Designing a nanobody against an HTH arsR-type domain-containing protein

The target was an HTH arsR-type domain-containing protein, or possibly one domain of it, with this sequence: MINQVDFFKCLSDQTRLNILKLVLNKQNICVCELTEQLELSQPKISRHLALLRTHGVLLDERKGQWVYYSLNPDLPVWALDILKVIENDESETRIKQQDQLFITTTCCD

The starting nanobody, numbered sequentially along its chain, was: QVQLQESGGGLVQPGGSLRLSCAASGTIADIFIMGWYRQAPGKERELVASIYSDGRTRYAESVEGRFTISRDNVKNTLYLQMNSLKPEDTAMYYCRDWKYLSWGQGTQVTVSS

In silico complex, binder last:
Amino acid sequence: MINQVDFFKCLSDQTRLNILKLVLNKQNICVCELTEQLELSQPKISRHLALLRTHGVLLDERKGQWVYYSLNPDLPVWALDILKVIENDESETRIKQQDQLFITTTCCD
Amino acid sequence: QVQLQESGGGLVQPGGSLRLSCAASGTIADIFIMGWYRQAPGKERELVASIYSDGRTRYAESVEGRFTISRDNVKNTLYLQMNSLKPEDTAMYYCRDWKYLSWGQGTQVTVSS
Repeated sequence: MINQVDFFKCLSDQTRLNILKLVLNKQNICVCELTEQLELSQPKISRHLALLRTHGVLLDERKGQWVYYSLNPDLPVWALDILKVIENDESETRIKQQDQLFITTTCCD
Repeated sequence: QVQLQESGGGLVQPGGSLRLSCAASGTIADIFIMGWYRQAPGKERELVASIYSDGRTRYAESVEGRFTISRDNVKNTLYLQMNSLKPEDTAMYYCRDWKYLSWGQGTQVTVSS
């Protein structure tokens, strides 16, 4: 069970916040789509994903040649509540970009 | 947004069974994870069971082997079958989805002789 300090440390990075917002929106998203949406290199995103997975915020699952990430359902209620508040606050997102998220992608097919 | 409504709670004797339902106002087919929580008086709300859209399930250790979560994407309803009920299962039970992070209003389960 993640403690509050470690959870806030996971959230205290703009790239990790952007990853979490995408995961909340897409529910189950592959690393290829994350790199496209965030316009960052895969090694940079993979480091952040490893941190989030290691602390139990995200779970990963391989489907074919791709790895998918989703929220860990065992996250405590207070952590999920914090994520809901952050999702509802659109003023700080680096992914503006409901426009970009509406574009169909074949990445990870 | 989705609205969730729990039902099926009630008073039951130890060893008894109840089936809880969580009706959704819209489709649940595209909701990746749904789950049941419970909250006993003076306690924090705790996850009891969760189910993925592909049917995989997870259970709290305290209910494993006694409770079964299932979902019906045609009826847009989440279920919790509760068998071998114990007094410590007494709580308000809530369903939640992981797409909208919505809560229902809860249904009371009371296990008492």

Every structure and outcome here comes from computation, and no affinity was measured.

The first step was R58->K, in the binder's CDR2. The complex between the target and this variant was predicted to hold about as tightly as the starting one. R58 had formed a salt bridge with D74 in a target loop, and lysine made the same bridge. Both side chains carry a positive charge on a long, flexible arm, which probably made them interchangeable here. The starting design remained the running best.

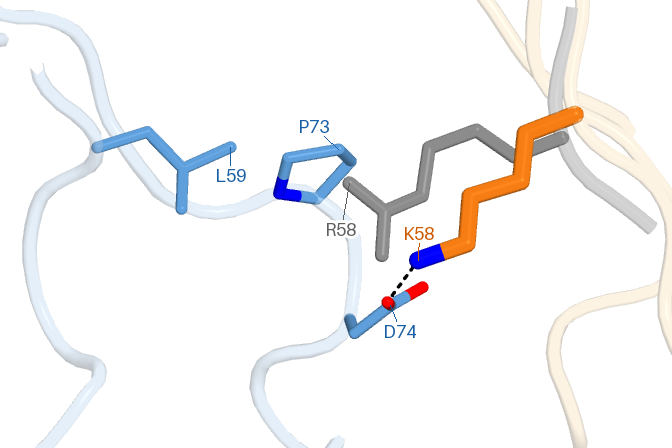
R58->K near target L59, P73 and D74, with the old side chain in gray, the new one in orange and the target's residues in blue. Here and below, any dashes link polar atoms that lie close in one sampled model; the text counts only contacts that most of the models share.

With S50->R in place, also in CDR2, the target was predicted to be engaged worse than by the running best. The small serine had only grazed target P73, whereas arginine lay against that proline and formed a salt bridge with D74. CDR3 shifted too. Binder W98 lost contact with target L71, and the backbone hydrogen bond to target K84 passed from binder L101 to Y100. Binder R96 picked up target L80, and binder W103 gained a hydrogen bond to target D81. Fitting in the arginine may have disturbed more than its new contacts repaid, and the swap was dropped.

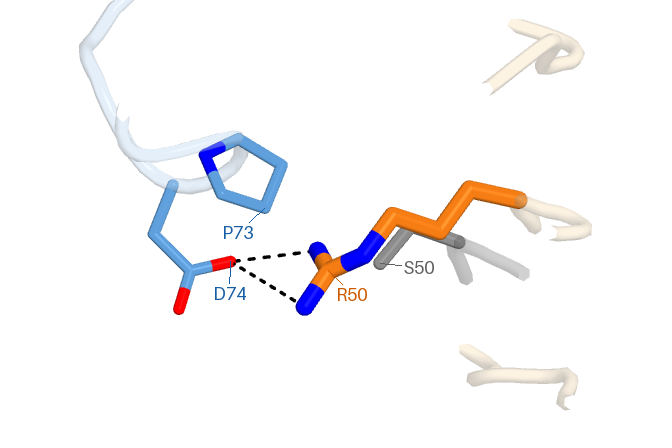
S50->R beside target P73 and D74.

For R56->Q, another CDR2 swap, the predicted outcome was a loss of affinity. R56 had made a salt bridge with E61 on a target strand, and the neutral, shorter glutamine hardly reached that residue. Giving up the charge pair with nothing in return was the likely cost, so arginine stayed.

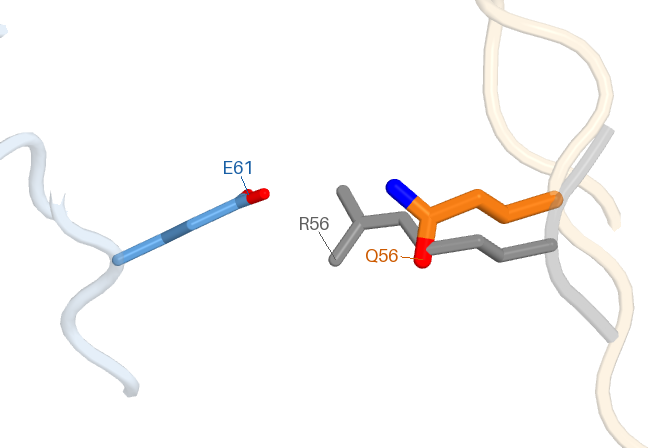
R56->Q beside target E61.

The next step combined Y52->W/R56->T in CDR2, and the resulting complex was predicted to be tighter than that of the running best. Y52 had only brushed target L59 and P73, but tryptophan settled against P73, as did the binder's framework residue L47. A broad aromatic face is a good partner for a proline ring. Threonine, meanwhile, gave up the salt bridge to target E61 and made no lasting contact of its own. The bridge was evidently dispensable in this combination, perhaps because better packing outweighed it, though this step alone could not separate the swaps. Both were carried forward in the new running best.

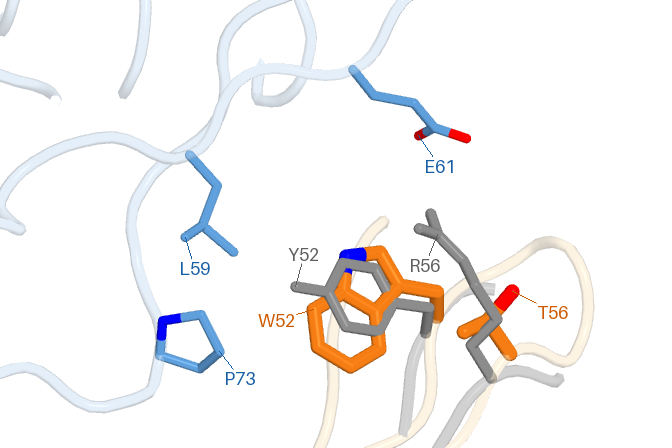
Y52->W/R56->T with target L59, E61 and P73.

With I31->V/Y100->R in place, the predicted engagement was far worse than for the running best. I31 in CDR1 had made only glancing contact with target Q27, and Y100 in CDR3 likewise with target K84. The variant could not be placed reliably on the target, so its contacts were unknown. An arginine near K84 might have been repelled, or a smaller residue at 31 might have unsettled CDR1. Neither swap could be blamed individually, and neither was kept.

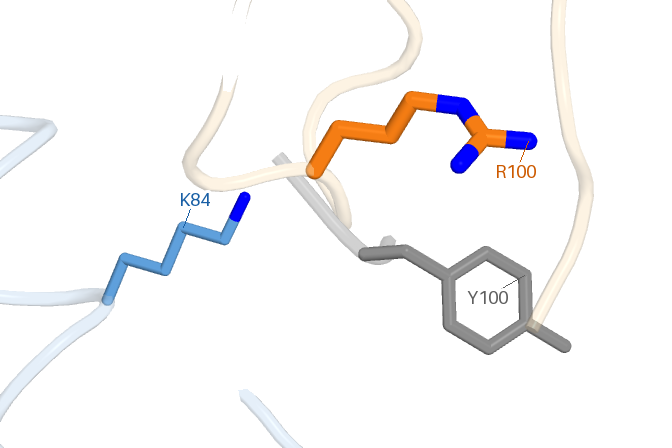
Y100->R near target K84, with the variant laid onto the earlier design's pose.

For D30->G/R96->S, the prediction was a large loss of affinity. In CDR1, glycine preserved the hydrogen bond from position 30 to target Q27, since that bond used the backbone. In CDR3, serine lost the salt bridge that R96 had made with D81 on a target helix and found nothing steady to replace it. The missing bridge was the more visible suspect, but glycine could also have loosened its loop. The pair was discarded.

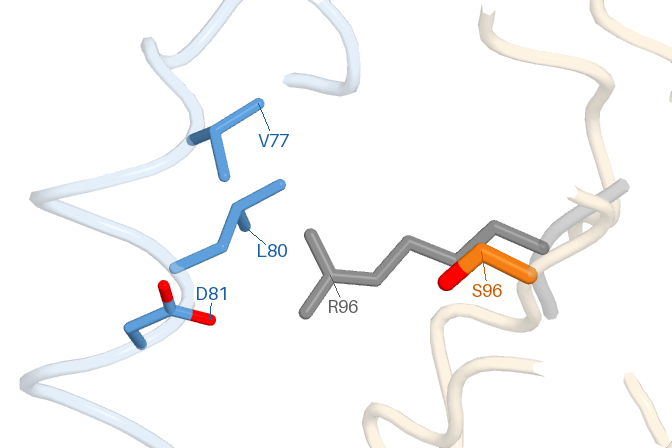
R96->S near target V77, L80 and D81.

The W52->Y variant was predicted to form a far weaker complex than the running best. This step restored the original tyrosine while leaving T56 in place, and the firm contact with target P73 faded to a light touch. It therefore isolated the value of tryptophan in this background, and suggested that the larger ring system had driven the earlier gain. W52 stayed.

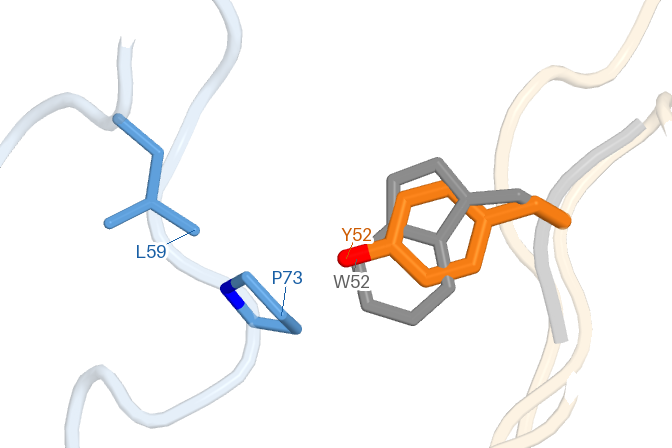
W52->Y near target L59 and P73.

With I31->T alone, the target was predicted to be engaged far worse than by the running best. Isoleucine and threonine both just skimmed target Q27, and binder K99 even gained a backbone hydrogen bond to it. These contacts did not explain the loss. One possibility is that the bulkier, nonpolar isoleucine helped hold CDR1 in shape. I31 was retained.

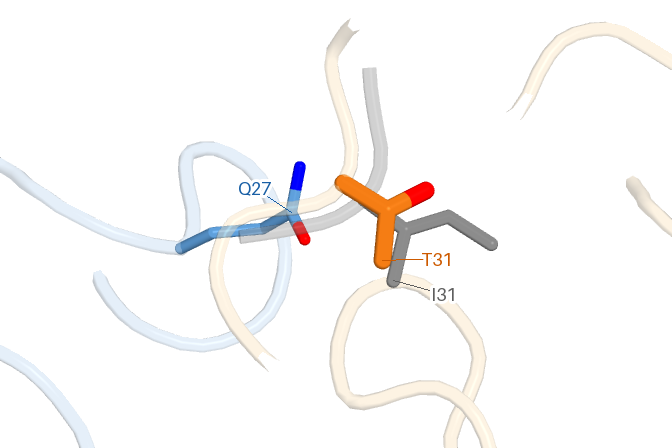
I31->T beside target Q27.

For F32->L/I33->N in CDR1, the computed outcome was a large drop in affinity. F32 had lain across target Q27, N28 and S70, with a backbone hydrogen bond to Q27. Leucine kept the bond and the packing on Q27 but lost N28 and S70. I33 had rested on target P73, whereas the polar asparagine only brushed Q27, and binder L47 also came away from P73.

Elsewhere, binder W98 reached target N72, binder L101 reached target L24, and binder Y100 made a backbone hydrogen bond to target K84. An unfavorable approach between binder D54 and target E61, both negative, disappeared as well. These changes apparently could not make up for the lost packing, whichever swap mattered more, and both were set aside.

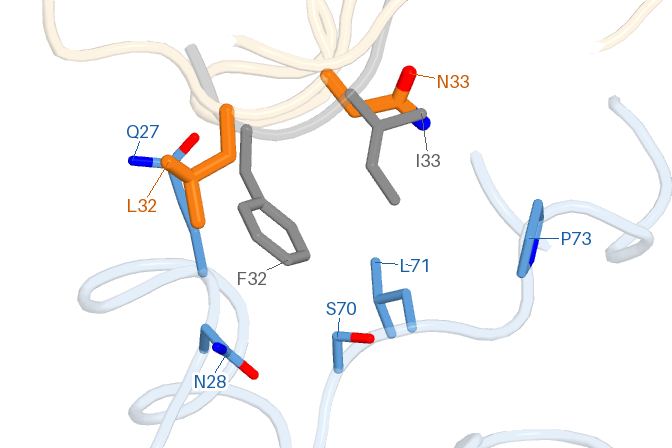
F32->L/I33->N with target Q27, N28, S70, L71 and P73.

The complex with the F32->T/L101->V variant was predicted to be much weaker than that of the running best. Along with the broad contact of F32, this step altered L101 in CDR3, which had leaned on target K84 and hydrogen-bonded to it through the backbone. No dependable binding arrangement emerged. Both replacements were smaller and branched close to the backbone, so either might have left a gap or strained its loop. Neither was carried forward.

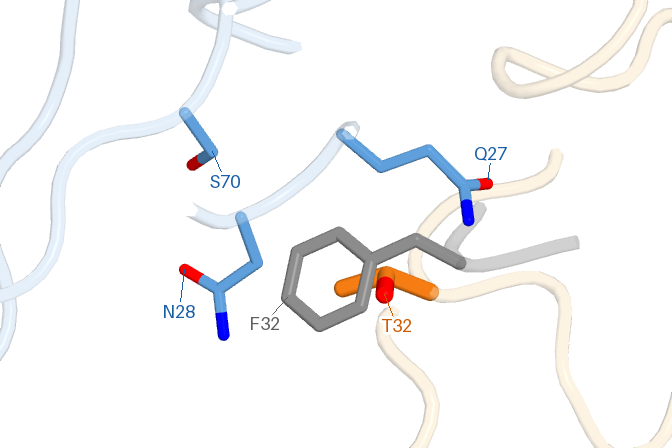
F32->T near target Q27, N28 and S70.

With F32->I in place by itself, predicted engagement was far worse than for the running best. Isoleucine kept the backbone hydrogen bond to target Q27 and still lay against Q27 and N28, but it did not reach S70. Binder I33 and L47 both lost hold of target P73. Binder L101 again picked up target L24 and the D54 repulsion again went away, without rescuing the design. Being hydrophobic was apparently not enough at position 32, where the flat ring may have both covered its own patch and kept the binder seated on P73. F32 stayed.

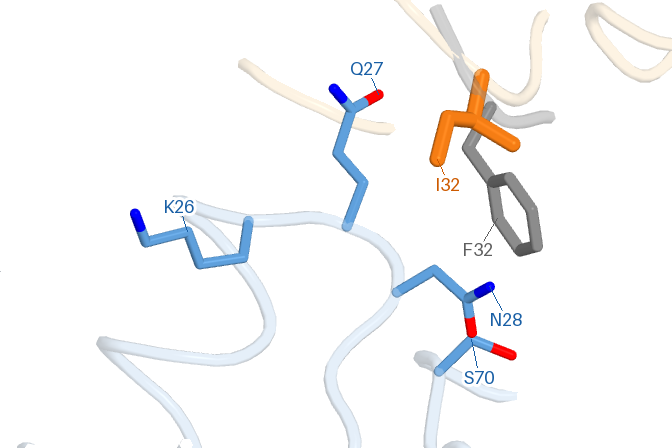
F32->I near target K26, Q27, N28 and S70.

For L101->I, the predicted outcome was a large loss of affinity. Like leucine, isoleucine rested against target K84 and made the backbone hydrogen bond to it, so the contacts offered no explanation. The two side chains are the same size, but isoleucine branches nearer the backbone, which may have suited this part of CDR3 poorly. Leucine was kept.

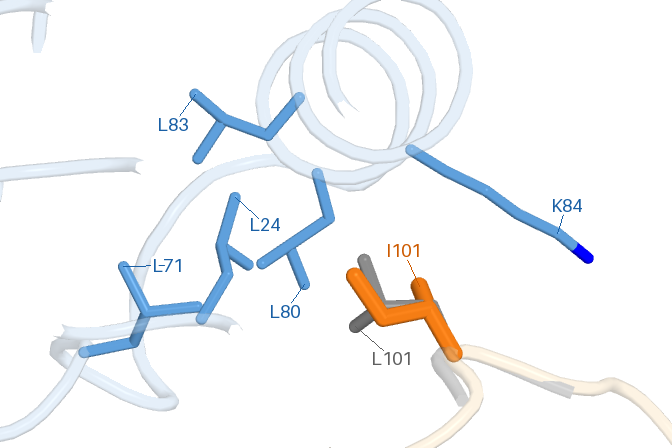
L101->I with target L24, L71, L80, L83 and K84.

The W98->F variant, changed in CDR3, was predicted to form a tighter complex than the running best. Tryptophan had touched target L71, P73 and L80, a nonpolar patch where strand, loop and helix come together. Phenylalanine let go of L71 but held P73 and L80, and binder S50 now sat against P73 too. The smaller ring may have allowed the surfaces to close more snugly. This design became the running best, carrying W52, T56 and F98.

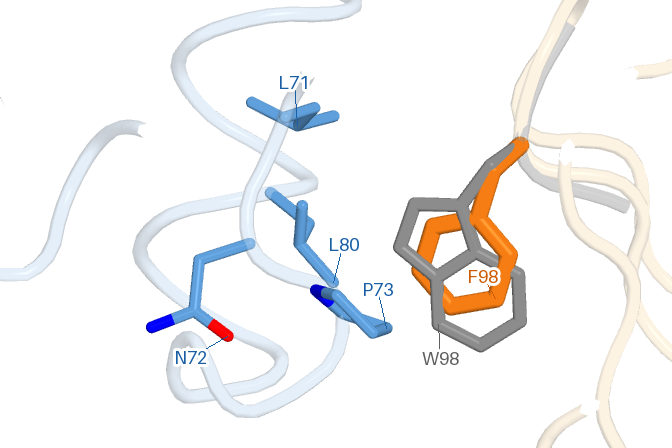
W98->F with target L71, N72, P73 and L80.

With F98->M in place, the target was predicted to be engaged worse than by the new running best. Methionine kept target P73 and L80 and regained L71. In the binder's framework, Y37 added a hydrogen bond to the backbone of P73, and R45 met target V77. Touching more of the target did not help, possibly because a flexible chain fitted the patch less well than a compact, rigid ring. Both tryptophan and methionine had reached L71 and ranked below phenylalanine, which stayed.

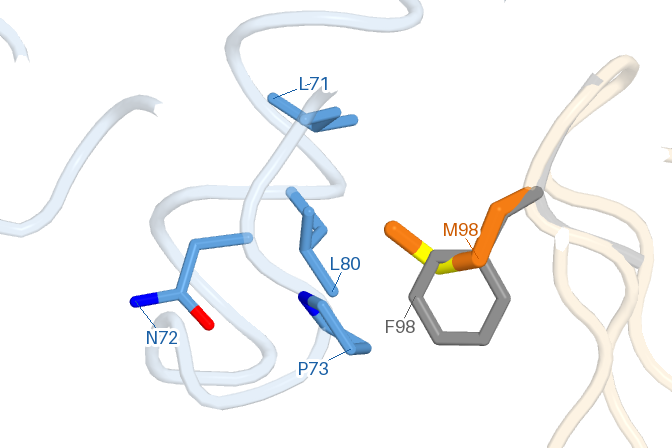
F98->M with target L71, N72, P73 and L80.

For F98->L/L101->I, the prediction was a large loss of affinity. The running best had used these CDR3 positions to hold target P73, L80 and K84, but the variant had no trustworthy placement from which to read contacts. L101->I had already been costly by itself, so this step said little about leucine at 98. Both swaps were dropped.

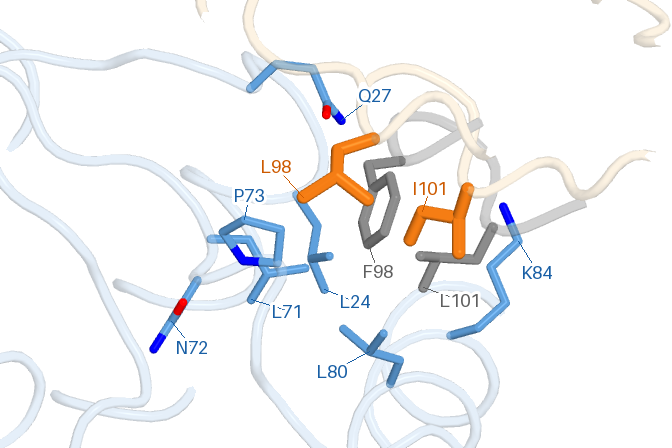
F98->L/L101->I with target L24, Q27, L71, N72, P73, L80 and K84.

The complex with the L101->A/S102->E variant was predicted to be far weaker than that of the running best. Alanine removed most of the side chain that had leaned on target K84, and glutamate replaced a CDR3 serine that had scarcely met that lysine. Glutamate could in principle pair with K84, but the modelled arrangement was too uncertain to show it. The loss was consistent with a need for leucine at 101, although glutamate might also have contributed. The running best was unchanged.

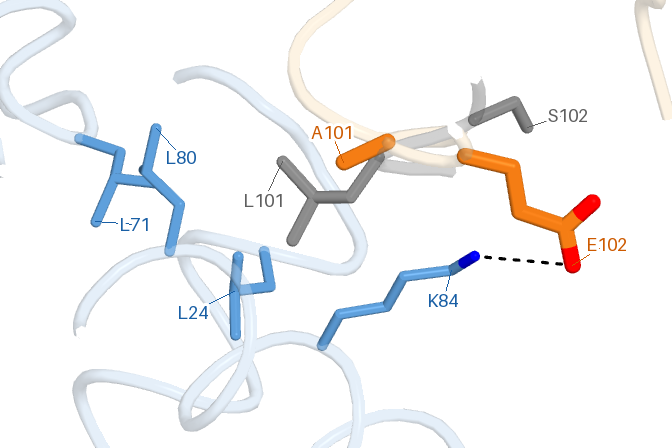
L101->A/S102->E with target L24, L71, L80 and K84.

With F98->W/K99->T in place, predicted engagement was far worse than for the running best. F98 had covered target P73 and L80, and its CDR3 neighbor K99 had lain against target Q27. Again the variant could not be positioned with confidence. Tryptophan at 98 had supported a defined complex in the earlier running best, which differed from this variant only at 99. That pointed to K99->T, perhaps because a short, branched residue could not replace the long arm of lysine along Q27. Neither swap was kept.

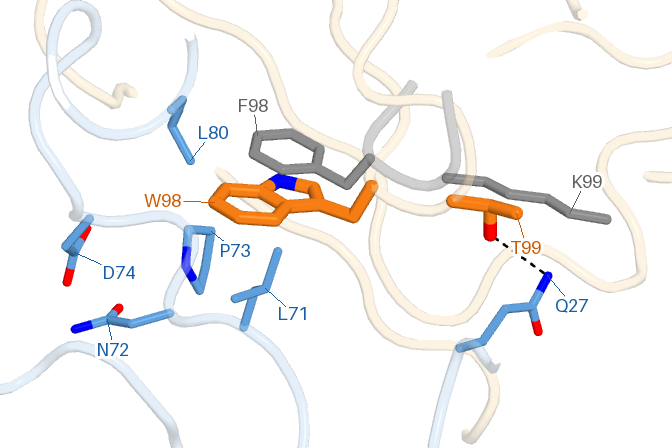
F98->W/K99->T with target Q27, L71, N72, P73, D74 and L80.

The best design overall carried Y52->W/R56->T/W98->F. It was predicted to bind far better than the start, with a confidently modelled interface, and its sequence was: QVQLQESGGGLVQPGGSLRLSCAASGTIADIFIMGWYRQAPGKERELVASIWSDGTTRYAESVEGRFTISRDNVKNTLYLQMNSLKPEDTAMYYCRDFKYLSWGQGTQVTVSS

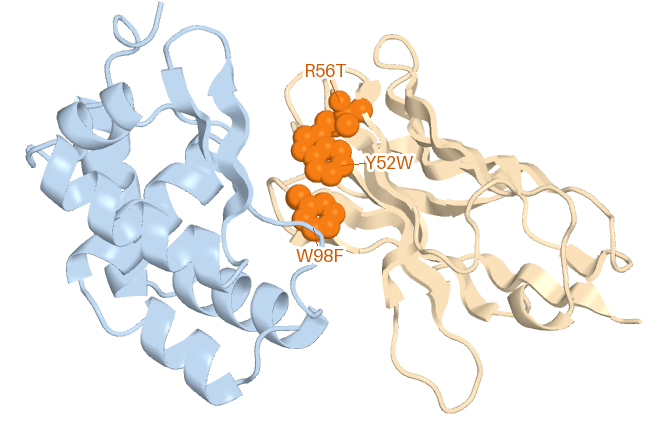
The whole final complex, with the target in pale blue, the binder in pale orange and the side chains that differ from the start as orange spheres.

The predictions favored a binder built around target P73, surrounded by binder I33, L47, S50, W52 and F98. Ring size mattered in opposite directions, with tryptophan preferred over tyrosine at 52, and phenylalanine over tryptophan or methionine at 98, where it also covered target L80. At the target's Q27 loop, they favored an aromatic F32 spanning Q27, N28 and S70, the long K99 alongside, and backbone hydrogen bonds from binder positions 30 and 32. Binder I31 mattered despite its slight contact.

Along the target's helix, the favored design paired binder R96 with D81, set binder L101 against K84, and laid framework Y37 and W103 on V77. The evidence was direct for leucine at 101, but only suggestive for arginine at 96. Charges in CDR2 were more negotiable: lysine could replace R58, and the bridge to target E61 could be spared with W52 present. Binder D54 remained near the like-charged E61 and was never swapped. The predictions argued against arginine at 50, threonine at 31 or 99, isoleucine at 32 or 101, and judging a swap by how many contacts it added.